# Mutating a nanobody against the small subunit of nitrite reductase

The target was the small subunit of an actinomycete nitrite reductase (NADH), or possibly one domain of it: MTVELRVPEGWLTVCELSALIPGRGVAALLPDGSQAAVFVDRAGRPYAIANQDPFTGAQVLSRGLVGTVAGRAFVASPLLKQRFDLESGRCLDHDEVAVRTYPVRTAATSAAR

The starting binder was a nanobody: QVQLQESGGGLVQPGGSLRLSCAASGGTSSDYVMSWVRQAPGEGREWVSSIVSDSGETFYADSVKGRFTIARDNVKNTLYLLMDSLKSDDTAVYYCAKTDRSWRPNEDAHWGQGTQVTVSS

Co-folded model of the target and the binder:
């Protein structure tokens, strides 16, 4: 199983699903030069958000602490601790702030390319 | 009030080295982040590096990783950026920033005045 992100060029393979550990993110460099942070939950559901912390500009969200609140997964920035919902990208600590989310899927490893 | 003053900028050739300093004074927090942010002419600010006060954990932009080192001297209350293998793309004004994260981690950053780094042959 691979993890793929939707970018304008199509579906971009990021990594094997087995390389993701629940609670640990992976940073992915996208063709436009931006970075995504990719996560998986314990059920194997992938998430992808921008890697940039909007409060500092730092490309660090993949290194954040993952948790849950009211059944929703989030990552807390390792710098200033603001929490970002992994499904919606919204900051739980500041109503007017959000990060970009990316469509993400798993695909069979033997899929034709 | 937190006061930050950068120094150590200058003109260097490609491949050269510089050490930037940021002398910090004021403030009451022991839990904060310090960062280097740069701005090239005609461009927005670009985050360069950060250090977390309590853990000492460091973070680097991919464009500088392996070439720059962020460090703190707790005795002098001074932040450093050791810059090696400088490139023309590193030419910018470099700013020091400090953000308190005690009690209320979402506080405004304090900024220094900046120091110019110019890398040219």
């Amino acid at each position: 199983m691979t993890v793929e992100l939707r970018v304008p060029e199509g579906w971009l393979t990021v990594c094997e699903l087995s390389a993701l550990i629940p609670g640990r993110g992976v940073a992915a460099l996208l063709p436009d030069g931006s970075q995504a942070a990719v996560f998986v939950d314990r059920a194997g559901r992938p998430y992808a958000i921008a890697n940039q912390d909007p409060f500092t500009g730092a490309q660090v969200l993949s290194r954040g602490l993952v948790g849950t609140v009211a059944g929703r997964a989030f990552v807390a920035s390792p710098l200033l601790k603001q929490r970002f919902d992994l499904e919606s990208g919204r900051c739980l600590d500041h109503d007017e702030v959000a990060v970009r989310t990316y469509p993400v899927r798993t695909a069979a490893t033997s899929a034709a390319r | 009030q937190v006061q930050l003053q950068e120094s150590g900028g200058g003109l260097v050739q490609p491949g050269g080295s510089l050490r930037l300093s940021c002398a910090a004074s004021g403030g009451t927090s022991s839990d904060y982040v310090m960062s280097w942010v740069r701005q090239a002419p005609g461009e927005g600010r670009e985050w360069v590096s950060s250090i977390v006060s309590d853990s000492g954990e460091t973070f680097y932009a991919d464009s500088v990783k392996g070439r720059f080192t962020i460090a703190r001297d707790n005795v002098k209350n001074t932040l450093y950026l050791l810059m090696d293998s400088l490139k023309s793309d590193d030419t910018a004004v470099y700013y020091c920033a400090k953000t308190d994260r005690s009690w209320r981690p979402n506080e405004d950053a304090h900024w220094g005045q900046g120091t110019q780094v110019t890398v040219s042959s």

Residues are numbered sequentially along each chain, rather than by an antibody scheme. All structures were computed, and every outcome reflects a prediction about the interface rather than a measurement.

The site lay mainly on target loops, around F55–R63 and P78–K81. Binder V33 in CDR1, S50 and F59 in CDR2, and T99 in CDR3 gathered around the target's hydrophobic pair L79 and L80, while framework W47 covered target G57, A58 and V60. Binder D31 and E57 formed salt bridges with target K81 and R63, respectively, and binder D62 hydrogen-bonded to target Q35.

Each variant was made from the parent, meaning the best design at that point, and compared with it.

## 1. R101→F

R101→F in CDR3 greatly reduced predicted binding. The arginine had hydrogen-bonded to the backbone of target P78 and L79, despite lying near the positive K81. Phenylalanine removed that charge conflict but could not donate the bonds, which may have mattered more. The variant could not be placed reliably on the target.

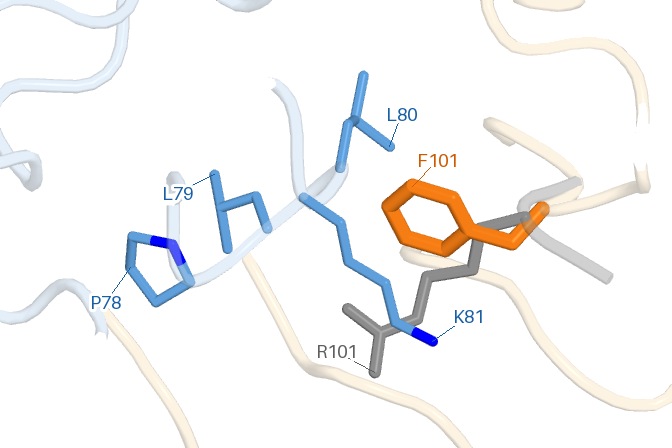
R101→F is overlaid on the parent's pose near target P78, L79, L80 and K81, with the old side chain gray, the new one orange and target residues blue. Here and below, any dashes link polar atoms that lie close in one sampled model; the text follows the consensus of the predictions, so the two can differ.

## 2. F59→M

With F59→M in CDR2, predicted binding fell sharply. The ring had rested against target V60, R63, P78 and L79, spanning both stretches of the site. A flexible methionine probably supported this junction less well, although no dependable pose emerged to show it.

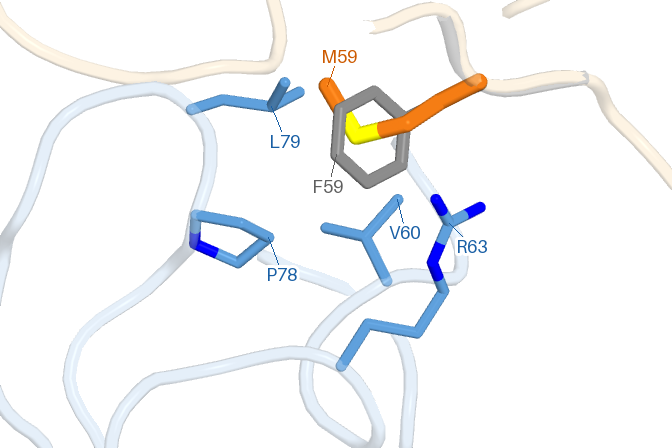
F59→M is overlaid on the parent's pose beside target V60, R63, P78 and L79.

## 3. P105→D

Predicted binding was much reduced by P105→D in CDR3. The proline had no consistent target contact, and the variant's placement was uncertain, so contacts did not explain the loss. Proline restricts the backbone and may have helped shape the loop.

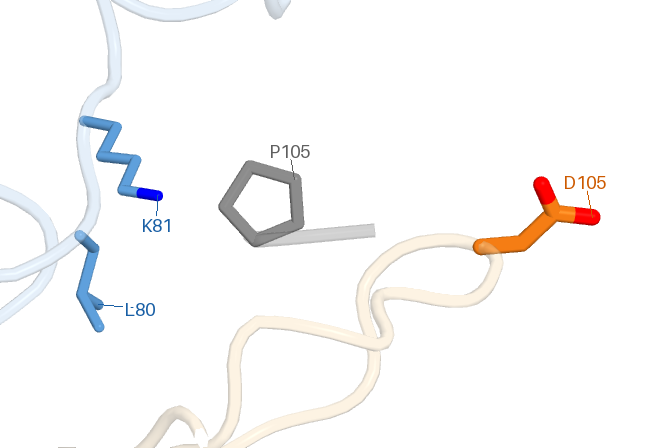
P105→D is shown on the parent's pose with target L80 and K81.

## 4. S50→R

S50→R in CDR2 brought a large reduction in predicted binding. The small serine had sat against target L79. No trustworthy pose was found for the variant, but a long, charged side chain plausibly fitted poorly beside that leucine.

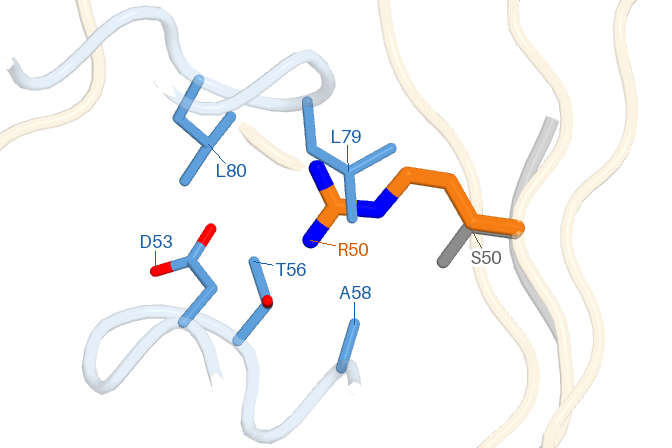
S50→R is laid onto the parent's pose among target D53, T56, A58, L79 and L80.

## 5. T99→F

T99→F in CDR3 improved predicted binding. Threonine had touched target L80, and phenylalanine kept that contact while also reaching T56. The larger ring seemed to bridge the two target loops with nonpolar surface. This variant became the parent.

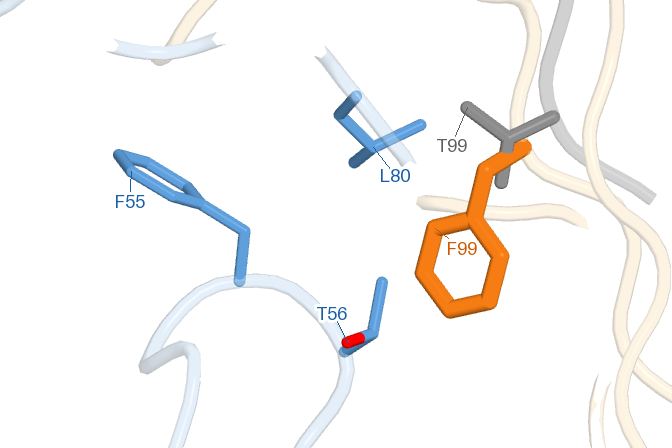
T99→F is shown with target F55, T56 and L80.

## 6. F59→M

On the parent carrying F99, F59→M reduced predicted binding. This time methionine was modelled against the same target residues as the ring: V60, R63, P78 and L79. The partners alone therefore did not explain the loss, though a flat, rigid side chain may have fitted them better.

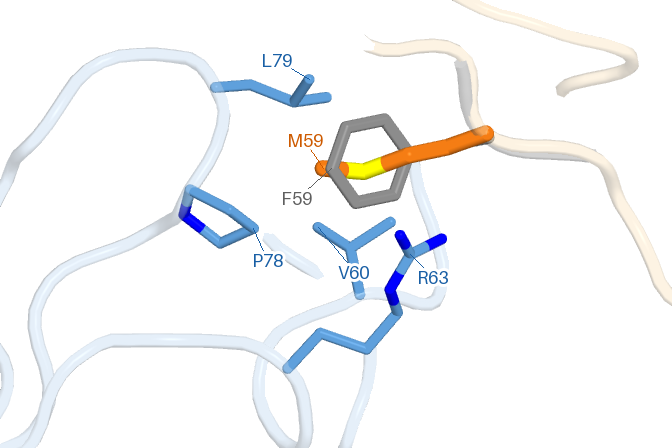
F59→M appears amid target V60, R63, P78 and L79.

## 7. W103→R

Predicted binding improved with W103→R in CDR3. Tryptophan had leaned on target F55, whereas arginine lay against K81 and D93 and made a backbone hydrogen bond to Q82. Binder S102 also gained a backbone bond to target Q82, binder R101 added packing against L79, and binder D31 recovered its salt bridge to K81.

The acidic D93 may have welcomed the positive charge, although target R83 was also close. The benefit could also have come from the wider rearrangement of the loop's contacts. The new parent carried both F99 and R103.

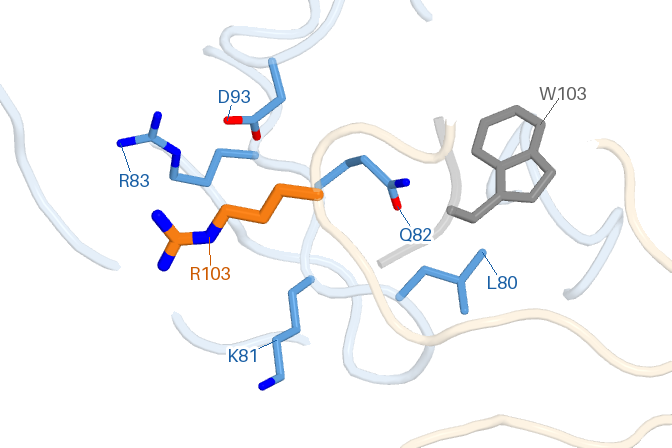
W103→R is shown, with the old binder laid onto the new pose, near target L80, K81, Q82, R83 and D93.

## 8. F99→Q

F99→Q reduced predicted binding. Glutamine still touched target L80 and hydrogen-bonded to the backbone of F55, while binder T58 gained a backbone bond to target R63. However, the T56 contact disappeared, as did the packing of binder R101 against L80. The new bonds apparently did not make up for the lost packing.

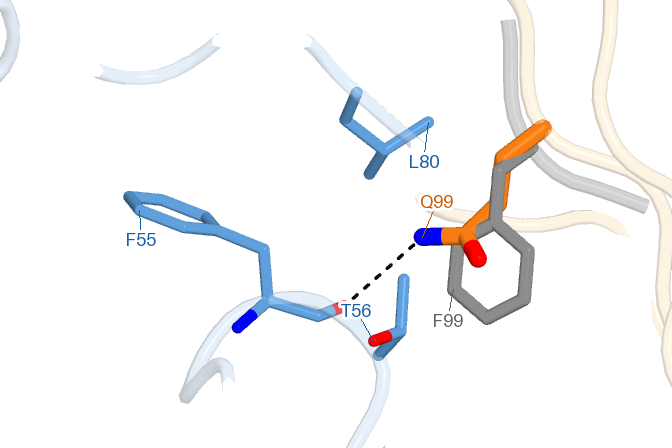
F99→Q is drawn beside target F55, T56 and L80.

## 9. S50→I

After S50→I, predicted binding dropped steeply. Isoleucine kept the contact with target L79 and added T56, but binder W47 lost V60, and binder R101 no longer packed against L79 or K81. Extra bulk may have displaced the surrounding interface, a reading that also fitted the earlier arginine at position 50.

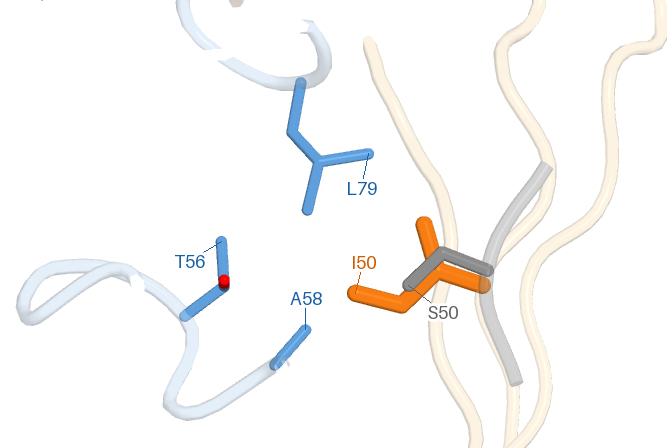
S50→I is shown next to target T56, A58 and L79.

## 10. F99→S

Predicted binding was reduced by F99→S. Serine touched target L80 but fell short of T56, and binder R101 lost its packing against both L79 and L80. The backbone bond from binder T58 to target R63 appeared again, seemingly too little to replace the ring.

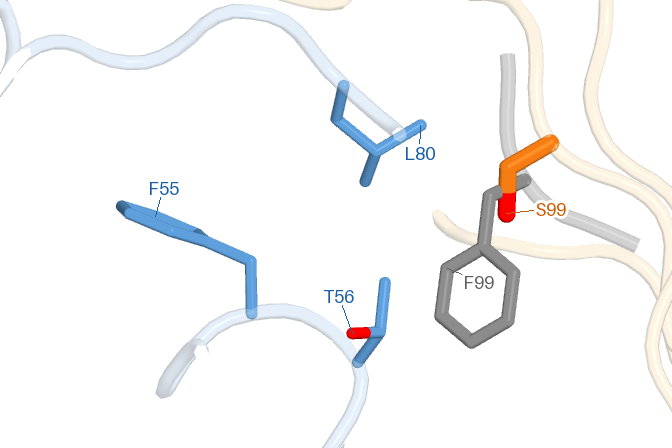
F99→S appears with target F55, T56 and L80.

## 11. R101→T

R101→T lowered predicted binding. In this parent, arginine lay along target L79, L80 and K81 and bonded to the backbone of P78 and L79. Threonine retained only L80. Binder D31 and R103 also lost their contacts with target K81, and binder S102 its bond to Q82, although binder E107 gained packing against F55. The arginine thus seemed to steady its neighbours too.

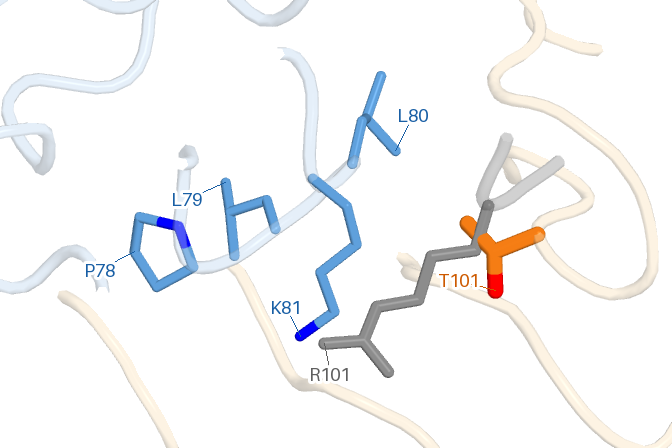
R101→T is drawn with target P78, L79, L80 and K81.

## 12. F99→K

With F99→K, predicted binding was reduced. Lysine met target L80 but not T56, and binder T58 again gained its backbone bond to R63. A long, flexible chain with a charged tip appeared to be a poor substitute for an aromatic face.

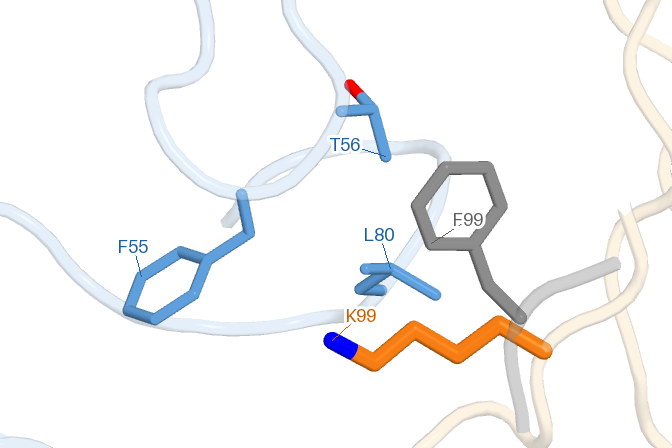
F99→K is shown alongside target F55, T56 and L80.

## 13. F99→L

F99→L led to reduced predicted binding. Leucine preserved the nonpolar character and the contact with target L80, yet missed T56, and binder R101 lost its packing against L80. Hydrophobicity alone seemed insufficient: of the residues tried at 99, only phenylalanine reached T56.

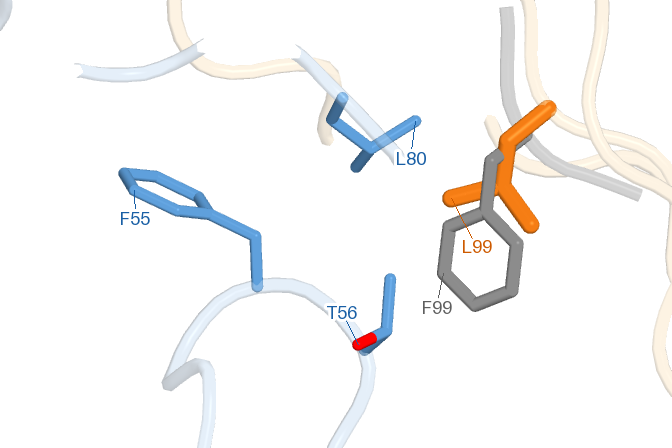
F99→L is pictured near target F55, T56 and L80.

## 14. V33→I

Predicted binding was greatly reduced by V33→I in CDR1. Valine had nestled against target L79 and L80. Isoleucine added just one carbon, suggesting there was little spare room, but without a reliable pose the cause remained uncertain.

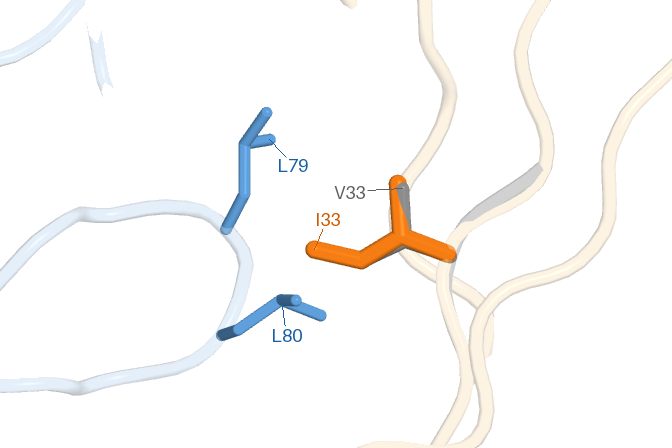
V33→I is overlaid on the parent's pose beside target L79 and L80.

## 15. R104→Y

R104→Y in CDR3 reduced predicted binding. Arginine had rested on target D93 and hydrogen-bonded to its backbone, whereas tyrosine found no lasting contact. Binder R101 lost packing against target L79, binder S102 its bond to Q82, and binder R103 packing against K81. R104 may have anchored this stretch of the loop.

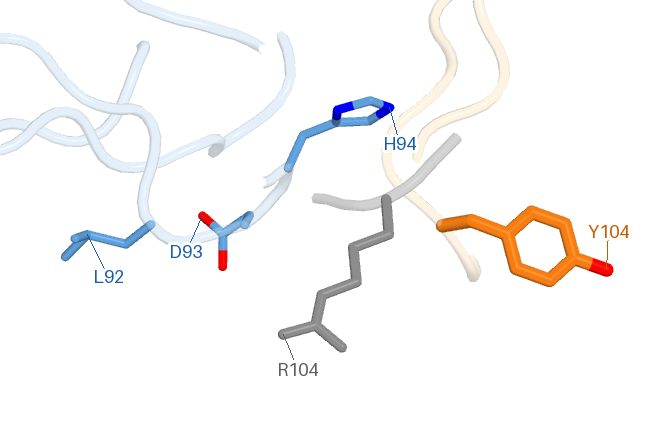
R104→Y is shown with target L92, D93 and H94.

## 16. R101→I

R101→I caused a steep fall in predicted binding, and the variant had no dependable pose. Like phenylalanine, isoleucine offered no side-chain donor for the backbone of target P78 and L79. Together with the threonine result, this suggested a need for both reach and hydrogen bonding.

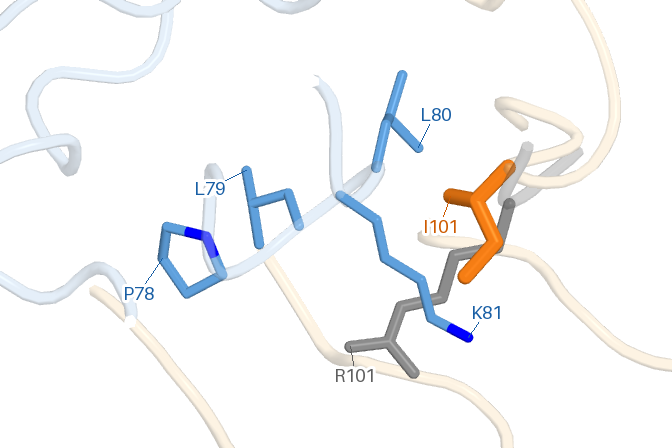
R101→I is laid onto the parent's pose near target P78, L79, L80 and K81.

## What the predictions favored

The best design carried T99→F/W103→R, and its predicted binding was greatly improved over the start: QVQLQESGGGLVQPGGSLRLSCAASGGTSSDYVMSWVRQAPGEGREWVSSIVSDSGETFYADSVKGRFTIARDNVKNTLYLLMDSLKSDDTAVYYCAKFDRSRRPNEDAHWGQGTQVTVSS

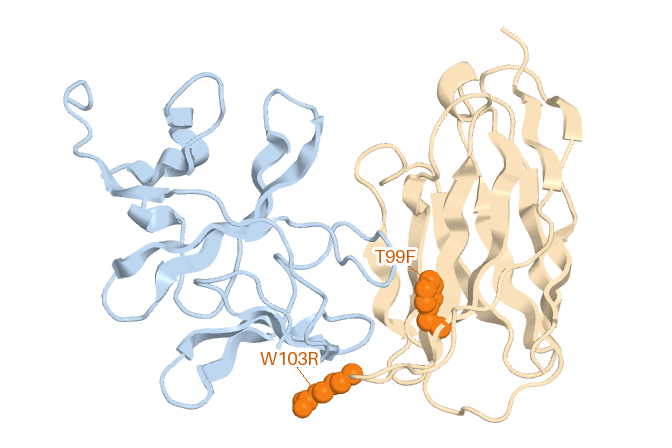
The final complex is shown with the target pale blue, the binder pale orange and the side chains from T99→F/W103→R as orange spheres.

The predictions favored a close fit around target L79 and L80, with compact side chains at binder positions 33 and 50 and aromatic rings at 59 and 99 spanning the two target loops. Binder W47 covered target G57–V60 and binder D31 paired with K81, although neither was tested by mutation.

In CDR3, they favored long hydrogen-bond donors: arginine at 101 for the target's P78–L79 backbone, and arginines at 103 and 104 beside target D93. A nearby positive charge on the target was not reason enough to remove one.

The changes to avoid, by these predictions, were added bulk at 33 or 50, loss of the rings at 59 or 99, replacement of R101 or R104, and aspartate in place of P105. A new contact was worth judging by what happened around it, since several came with lost packing elsewhere and reduced predicted binding.